# Side-chain replacements in a nanobody against a YwqK family antitoxin

The target is a toxin-antitoxin system YwqK family antitoxin from Nocardia.

Target sequence: MKRIDLAVDAVSYADDQRLEHDGEPFTGEVVEQVGGQLVSQQFYVDGIAHGPEREWWADGGRKAEGEMRHGMPVGVHRFWHRNGQLAEEREFDDAGRMIRRRKWDENGDPVEIAAGRRARRGI

Starting nanobody, numbered sequentially along the chain: QVQLQESGGGLVQAGGSLRLSCAASGNDIYYFAMGWYRQAPGKEREFVAGIQSFTTVYADSVKGRFTISRDNAKNTVYLQMNSLKPEDTAVYYCAAADFARGKTYWGQGTQVTVSS

The predicted pose of the binder on its target:
């Protein structure tokens, strides 16, 4: 599997926003590192995000996790506060629609958001 | 389906800054690939910056000078443009890609003019 590093490799998006490297749609792993610390990781098929995606804080703590399928978020995407406390969950159906969202503050206490049984705009 | 409206363009001196906005309606910007493109007179449209989920990508010509960001609460994507050069003069377009449906939605563009 090919790997590119956003800090050093030249990349662009085509007009349809497929990721390109060396003039072609990219298939493989895309990472970003800051000071040798991995801060993002994602996977592409034919220039379209497909597979797990992850972000880390600069100290190496997890920041975000999710999965993409053909450019859409699917399943549960999770976000963490810098202190390691879960901050947000967003659940997506197979069409990429957000169907549930929950948030917590840095103490792990729930944060109120508009109640709903089906997805609304993810803000 | 999503509608995009750019704003924030204008005339600026070289070395200056502008912040472009792309307000989206009709759908949530979180799960589109969102991008800024530009087209100078007599040139083909070129990629400037993109954001999808938590990942940003920049054209080499703008790295370190331009920053893409989004505010999910306002359903808006921004392009902060610093250290502007005359070569940045162009119409700037916002785009949203829906790969599942094979569609890309475009705004109408905002003019940025950088004078020396």

All structures and binding effects here are computed predictions, with no experimental measurement behind them.

## I51V

The binder's I51, in CDR2, only grazes target Y13. The I51V variant is predicted to perform on par with the starting nanobody, which remains the working design, the one each new variant is built on. Valine makes no lasting contact, so the lost methyl group probably contributes little.

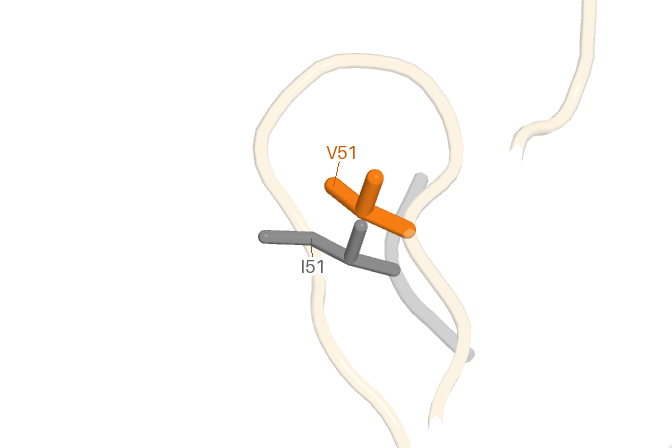
I51V has no target residue near enough to draw; close-ups show old side chains in gray, new ones in orange and target residues in blue. Each close-up shows one of several predicted models, with close polar atoms joined by dashes; the text goes by what most predictions agree on, which may be fewer bonds.

## Y31L and A97Y

Y31 in CDR1 rests against target P73 and G96, and A97 in CDR3 against target Q17. With both replacements, predicted binding drops sharply. L31 keeps only target G96, while Y97 reaches target D16 and Q17, and binder G35 loses its backbone hydrogen bond to that glutamine. Either the missing ring at 31 or the added bulk at 97 could be responsible.

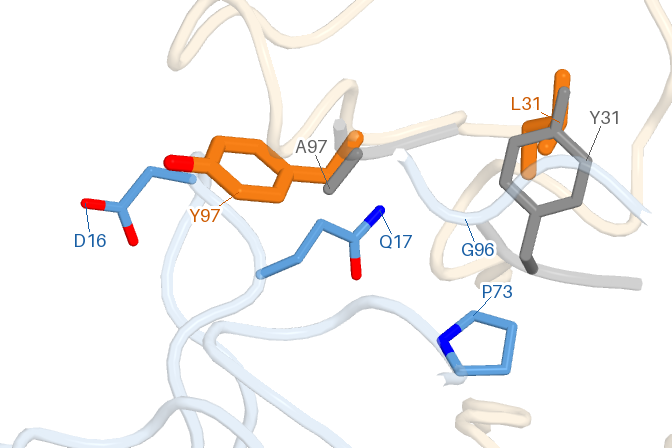
Y31L and A97Y are shown with target D16, Q17, P73 and G96.

## Y30V and Y31M

In CDR1, Y30 lies against target F79, R90 and F92, and Y31 against target P73 and G96. The computed result of replacing both is parity with the working design. V30 retains target F92, and M31 merely brushes target G71 and A95 to R97. In this arrangement the rings seem dispensable, unless the two changes offset each other.

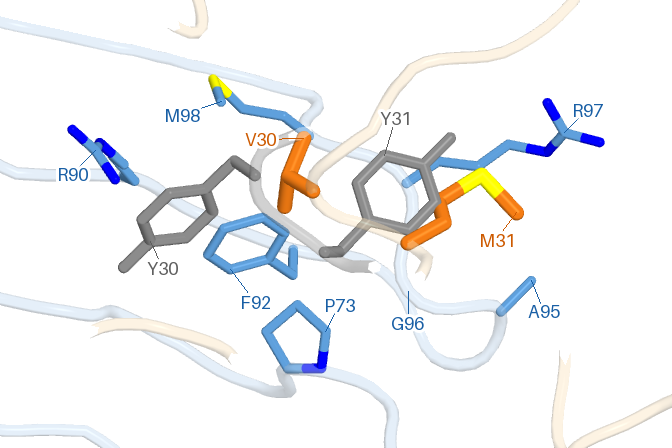
Y30V and Y31M appear with target P73, R90, F92 and A95 to M98.

## D28S and Y30N

D28 in CDR1 skims target M98, while Y30 meets target F79, R90 and F92. The binder bearing D28S and Y30N is expected to engage the target about as tightly as the working design does. S28 has no stable partner and N30 only skims target M98, suggesting that the tyrosine's contacts bring little net benefit.

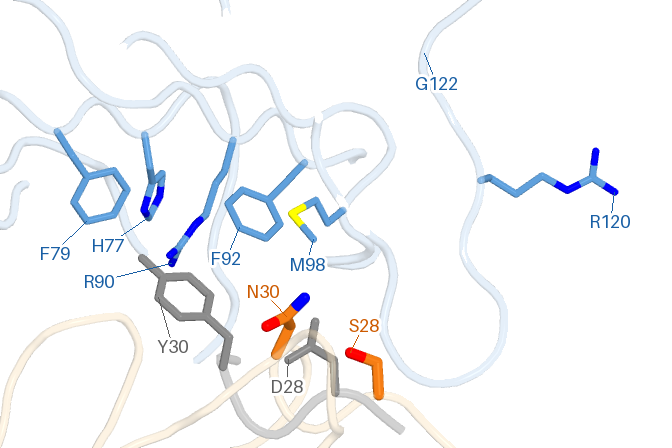
D28S and Y30N are shown with target residues including F79, R90, F92 and M98.

## Y30F

This replacement removes just the hydroxyl from binder Y30, beside target F79, R90 and F92. Its predicted effect on binding is an improvement, and Y30F enters the working design.

F30 itself touches target F79 and R90 only lightly. Its neighbor Y31, however, now nestles against target M68, P73, H77 and F92 and hydrogen-bonds to target H77 and R90. Binder Y37 and the A97 backbone also gain hydrogen bonds to target Q17, while binder G35 loses its own. The benefit may come from how these other residues settle.

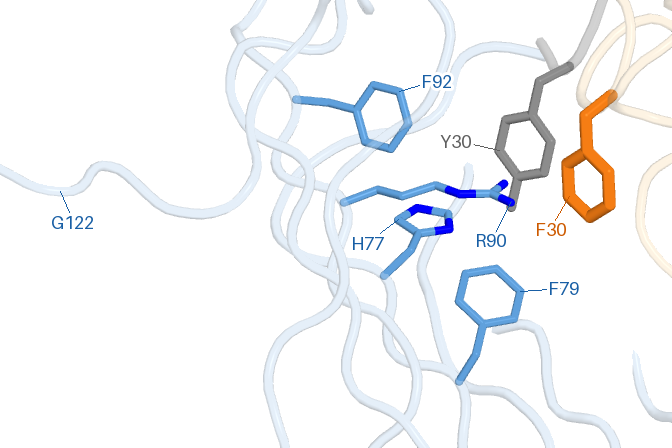
Y30F appears with target H77, F79, R90 and F92.

## Y31M

Methionine replaces binder Y31, now hydrogen-bonded to target H77 and R90. The variant is predicted to perform far worse than the working design. M31 lies against target R97 instead, and has neither a ring nor a hydroxyl to reproduce the old contacts. The same replacement is tolerated alongside Y30V, plausibly because Y31 has less to lose in the starting design.

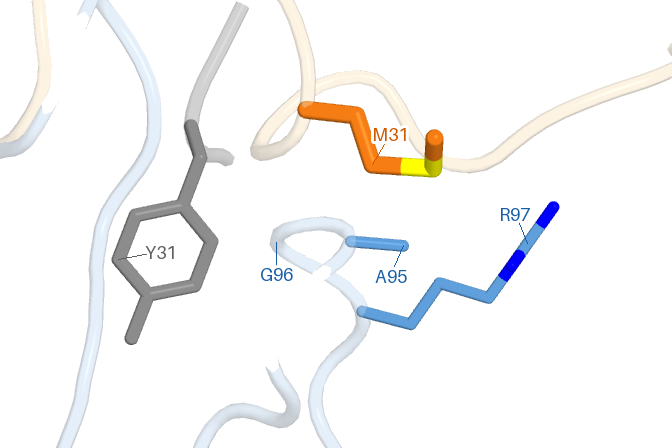
Y31M is shown with target A95, G96 and R97, with the old binder laid onto the new pose.

## Q52L and F54L

In CDR2, Q52 lightly contacts a patch including target Y13, Y44 and M68, while F54 presses against target E53, E55, A64 and F79. With leucine at both positions, modelled binding falls steeply. L52 meets target M68, and L54 keeps only target E55 and F79. Reduced aromatic surface is a plausible cause, though losing the polar glutamine may matter too.

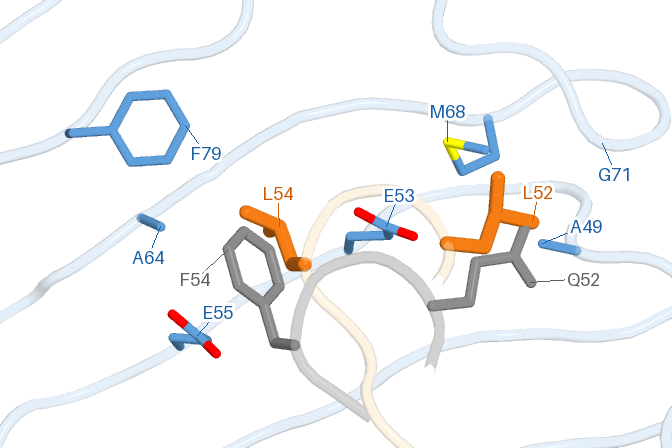
Q52L and F54L appear with target residues including E53, E55, A64, M68 and F79.

## F30M

Binder F30, in light contact with target F79 and R90, becomes methionine. The predicted result is a loss in binding relative to the working design. M30 turns to target M98, and the hydrogen bonds to target Q17 revert toward their starting pattern. Among the residues tried here, a ring without a hydroxyl seems best at supporting the surrounding interface.

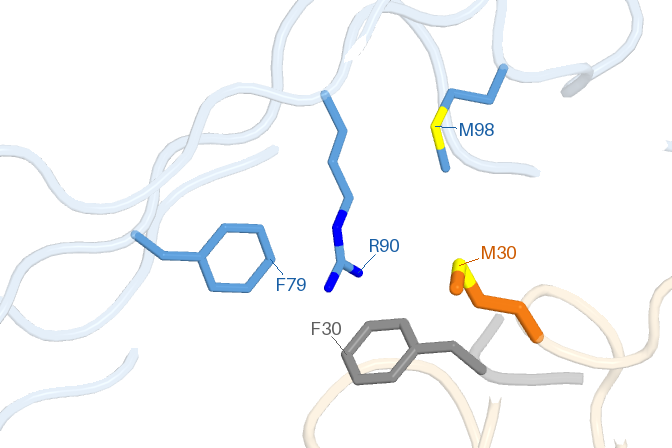
F30M is shown with target F79, R90 and M98.

## S53T and V57I

In CDR2, S53 hydrogen-bonds to target E53, and V57 sits against target V11 and Y13. The binder bearing S53T and V57I is predicted to engage the target more tightly, and both join the working design. T53 keeps the hydrogen bond, leans on that glutamate and bonds to target Q42 as well, while I57 adds target S12. Each adds a carbon while preserving its chemistry, probably filling spare room, but their contributions cannot be separated.

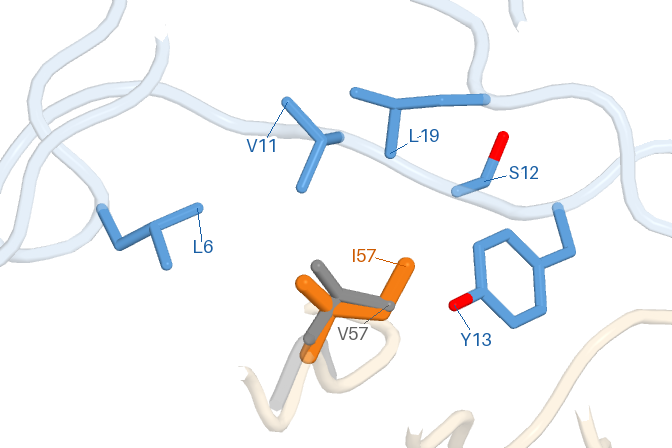
V57I appears with target L6, V11, S12, Y13 and L19.

## F99Y

F99 in CDR3 lies among target D16, Q17, R18, I48, H70 and G71, with a backbone hydrogen bond to that histidine. The computed effect of F99Y on binding is neutral, so phenylalanine stays. Y99 hydrogen-bonds to the target backbone at D16 and Q17 but retains close packing only with target I48 and G71. The new polar contacts may simply balance those lost.

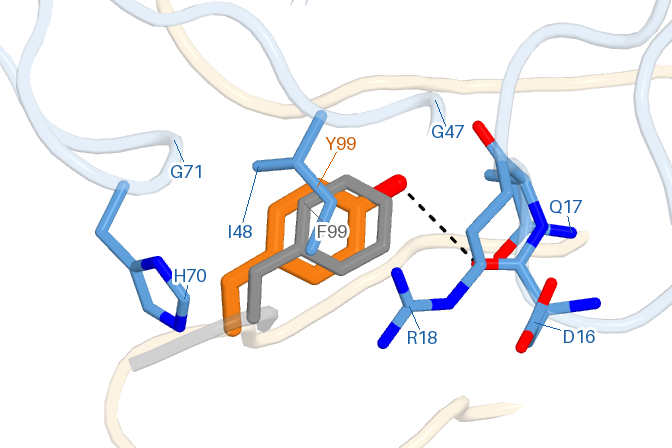
F99Y is shown with target D16 to R18, I48, H70 and G71.

## A33P and K103E

A33 in CDR1 touches target Y13 and Q17, whereas K103 in CDR3 has no consistent partner. This variant is predicted to perform better than the working design and takes its place. P33 keeps the same partners and E103 still has none; binder F54 gains target K63, and binder F99 loses target G71. These contacts do not readily explain the gain. Proline might stiffen the loop, or the charge reversal might act at a distance.

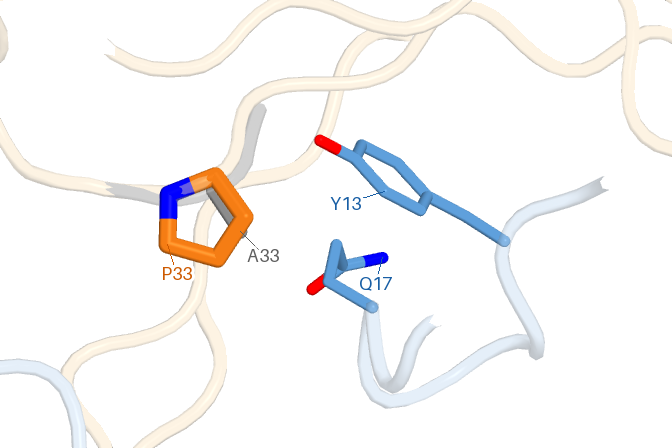
A33P appears with target Y13 and Q17.

## Y31E and P33E

Binder Y31 sits among target M68, P73, H77 and F92, and binder P33 against target Y13 and Q17. Given glutamate at both, predicted binding drops greatly. The binder cannot be placed reliably, so its new contacts are unknown. Burying charges against these largely uncharged surfaces would probably be costly.

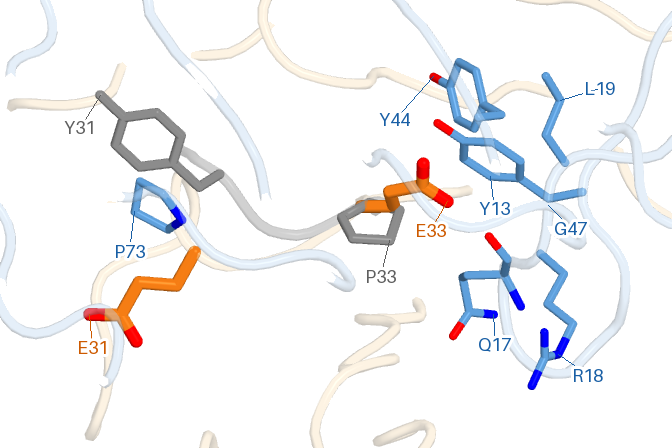
Y31E and P33E are laid onto the earlier design's pose, with target residues including Y13, Q17 and P73.

## G50N and F99E

G50 in CDR2 just reaches target Y13, and binder F99 contacts target D16 to R18, I48 and H70. The modelled result is a large loss in binding. N50 presses on target Y13, which binder P33 no longer contacts, and E99 keeps only target I48. Crowding at 50 and a negative charge near target D16 are both possible causes.

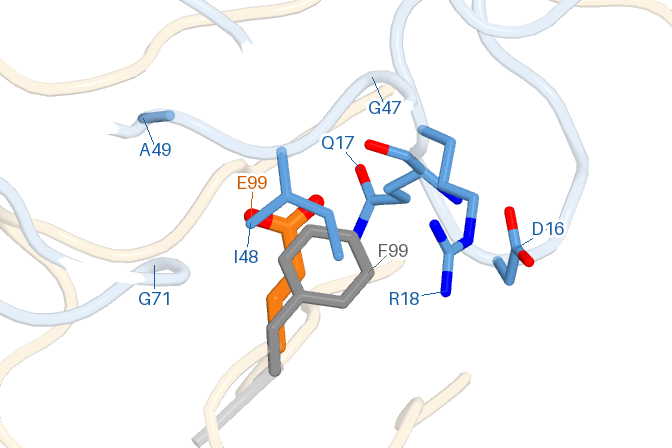
F99E is shown with target residues including D16, Q17, R18 and I48.

## T55S and A95T

T55 in CDR2 rests on and hydrogen-bonds to target Q42, while A95 in CDR3 grazes target Q17. The binder bearing both replacements is expected to hold the target far less tightly than the working design does. S55 keeps the bond but loses the packing. T95 hydrogen-bonds to target Q17 as binder Y37 stops doing so. Either the missing methyl or this exchange of partners may be costly.

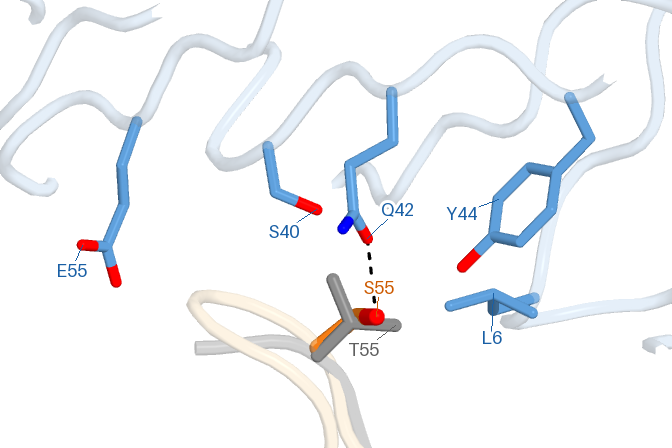
T55S appears with target L6, S40, Q42, Y44 and E55.

## P33L and F99Y

Binder P33 meets target Y13 and Q17, and binder F99 spans target D16 to R18, I48 and H70. The predicted effect of replacing both is a reduction in binding. L33 keeps its partners and Y99 bonds to the backbone of target Q17, but the binder shifts, and its Y37 loses packing with target A14 and D15. F99Y alone is neutral in an earlier design, so the bulkier leucine, or the combination, is the likelier cause.

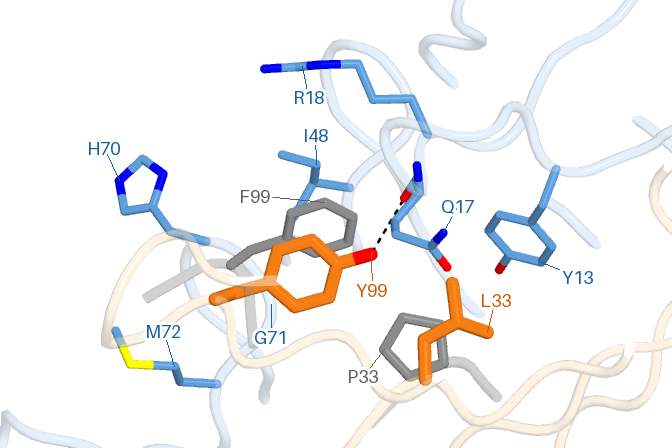
P33L and F99Y are shown with target residues including Y13, Q17, I48 and G71.

## A95Y

Binder A95, at the edge of target Q17, becomes tyrosine. The variant is predicted to perform far worse than the working design. Y95 lies against that glutamine, but binder P33 loses target Y13 and Q17, and binder Y37 loses packing with target A14. The large ring appears to displace established contacts.

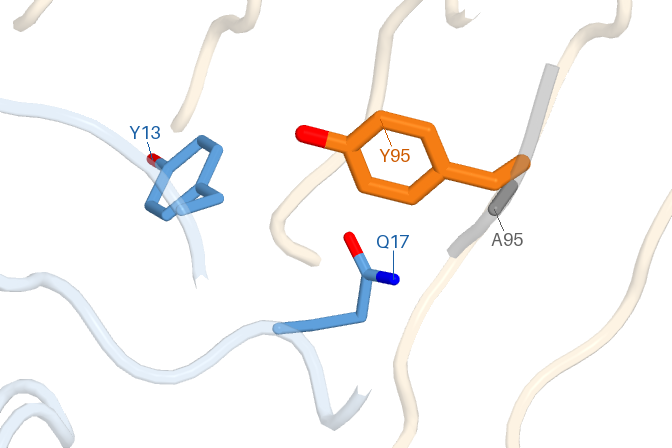
A95Y appears with target Y13 and Q17.

## Y31W and Q52V

Binder Y31 hydrogen-bonds to target H77 and R90, and binder Q52 brushes target Y13, Y44, A49 and M68. With both replaced, computed binding drops sharply. W31 contacts target P73, R90, F92 and M98 without those hydrogen bonds, and V52 meets target Y13. Binder F30 and P33 lose packing, so tryptophan may disturb CDR1, although valine could share the responsibility.

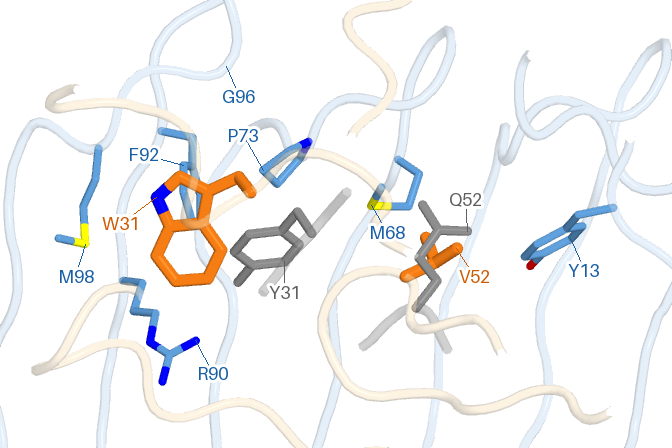
Y31W and Q52V are shown with target residues including Y13, P73, R90, F92 and M98.

## T55G and F99L

Binder T55 holds target Q42, and binder F99 lies across target D16 to R18, I48 and H70. The predicted result is a large loss in binding relative to the working design. G55 scarcely reaches target Q42, and L99 keeps only target Q17 and I48. Binder Y31, Y37 and T53 also lose hydrogen bonds, suggesting that trimming one or both side chains loosens the wider interface.

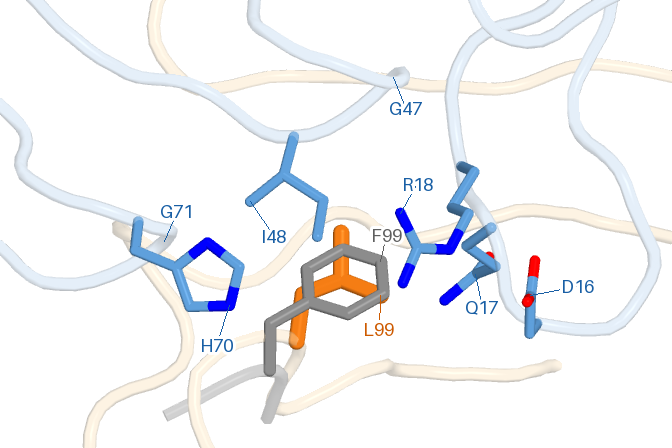
F99L appears with target D16 to R18, I48, H70 and G71.

## The final design

The best design carries Y30F, A33P, S53T, V57I and K103E. It is predicted to bind far better than the starting nanobody, with a confidently modelled interface.

Final sequence: QVQLQESGGGLVQAGGSLRLSCAASGNDIFYFPMGWYRQAPGKEREFVAGIQTFTTIYADSVKGRFTISRDNAKNTVYLQMNSLKPEDTAVYYCAAADFARGETYWGQGTQVTVSS

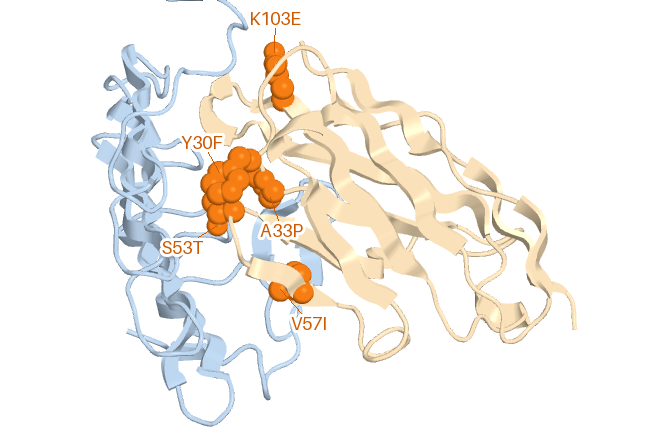
The final complex shows the target in pale blue and the binder in pale orange, with side chains that differ from the start as orange spheres.

## What this target wants from a binder

The predictions favor aromatic residues in each binding loop. Binder Y31 offers a ring to target M68, P73 and F92 and hydrogen bonds to target H77 and R90, apparently helped by phenylalanine at binder position 30. Binder F54 covers target E55, K63, A64 and F79, while binder position 99 takes phenylalanine or tyrosine beside target Q17 and I48.

Along target V11 to Q17, the favored binder has compact P33, small A95 and A97, and hydrophobic I57. Its framework residues Y37, F47 and W106 also contact this stretch, and R45 forms a salt bridge with target D15, though these four are never varied. Threonines at binder positions 53 and 55 supply hydrogen bonds to target E53 and Q42.

The predictions argue against methionine at 30 or 31 once Y31 is seated, and against bulk at 95. Less certainly, because the evidence comes from paired replacements, they disfavor glutamate at 31, 33 or 99, leucine in place of the interface rings, and a smaller residue at 55. Overall, they favor modest changes that preserve the contacts around binder Y31 and target Q17.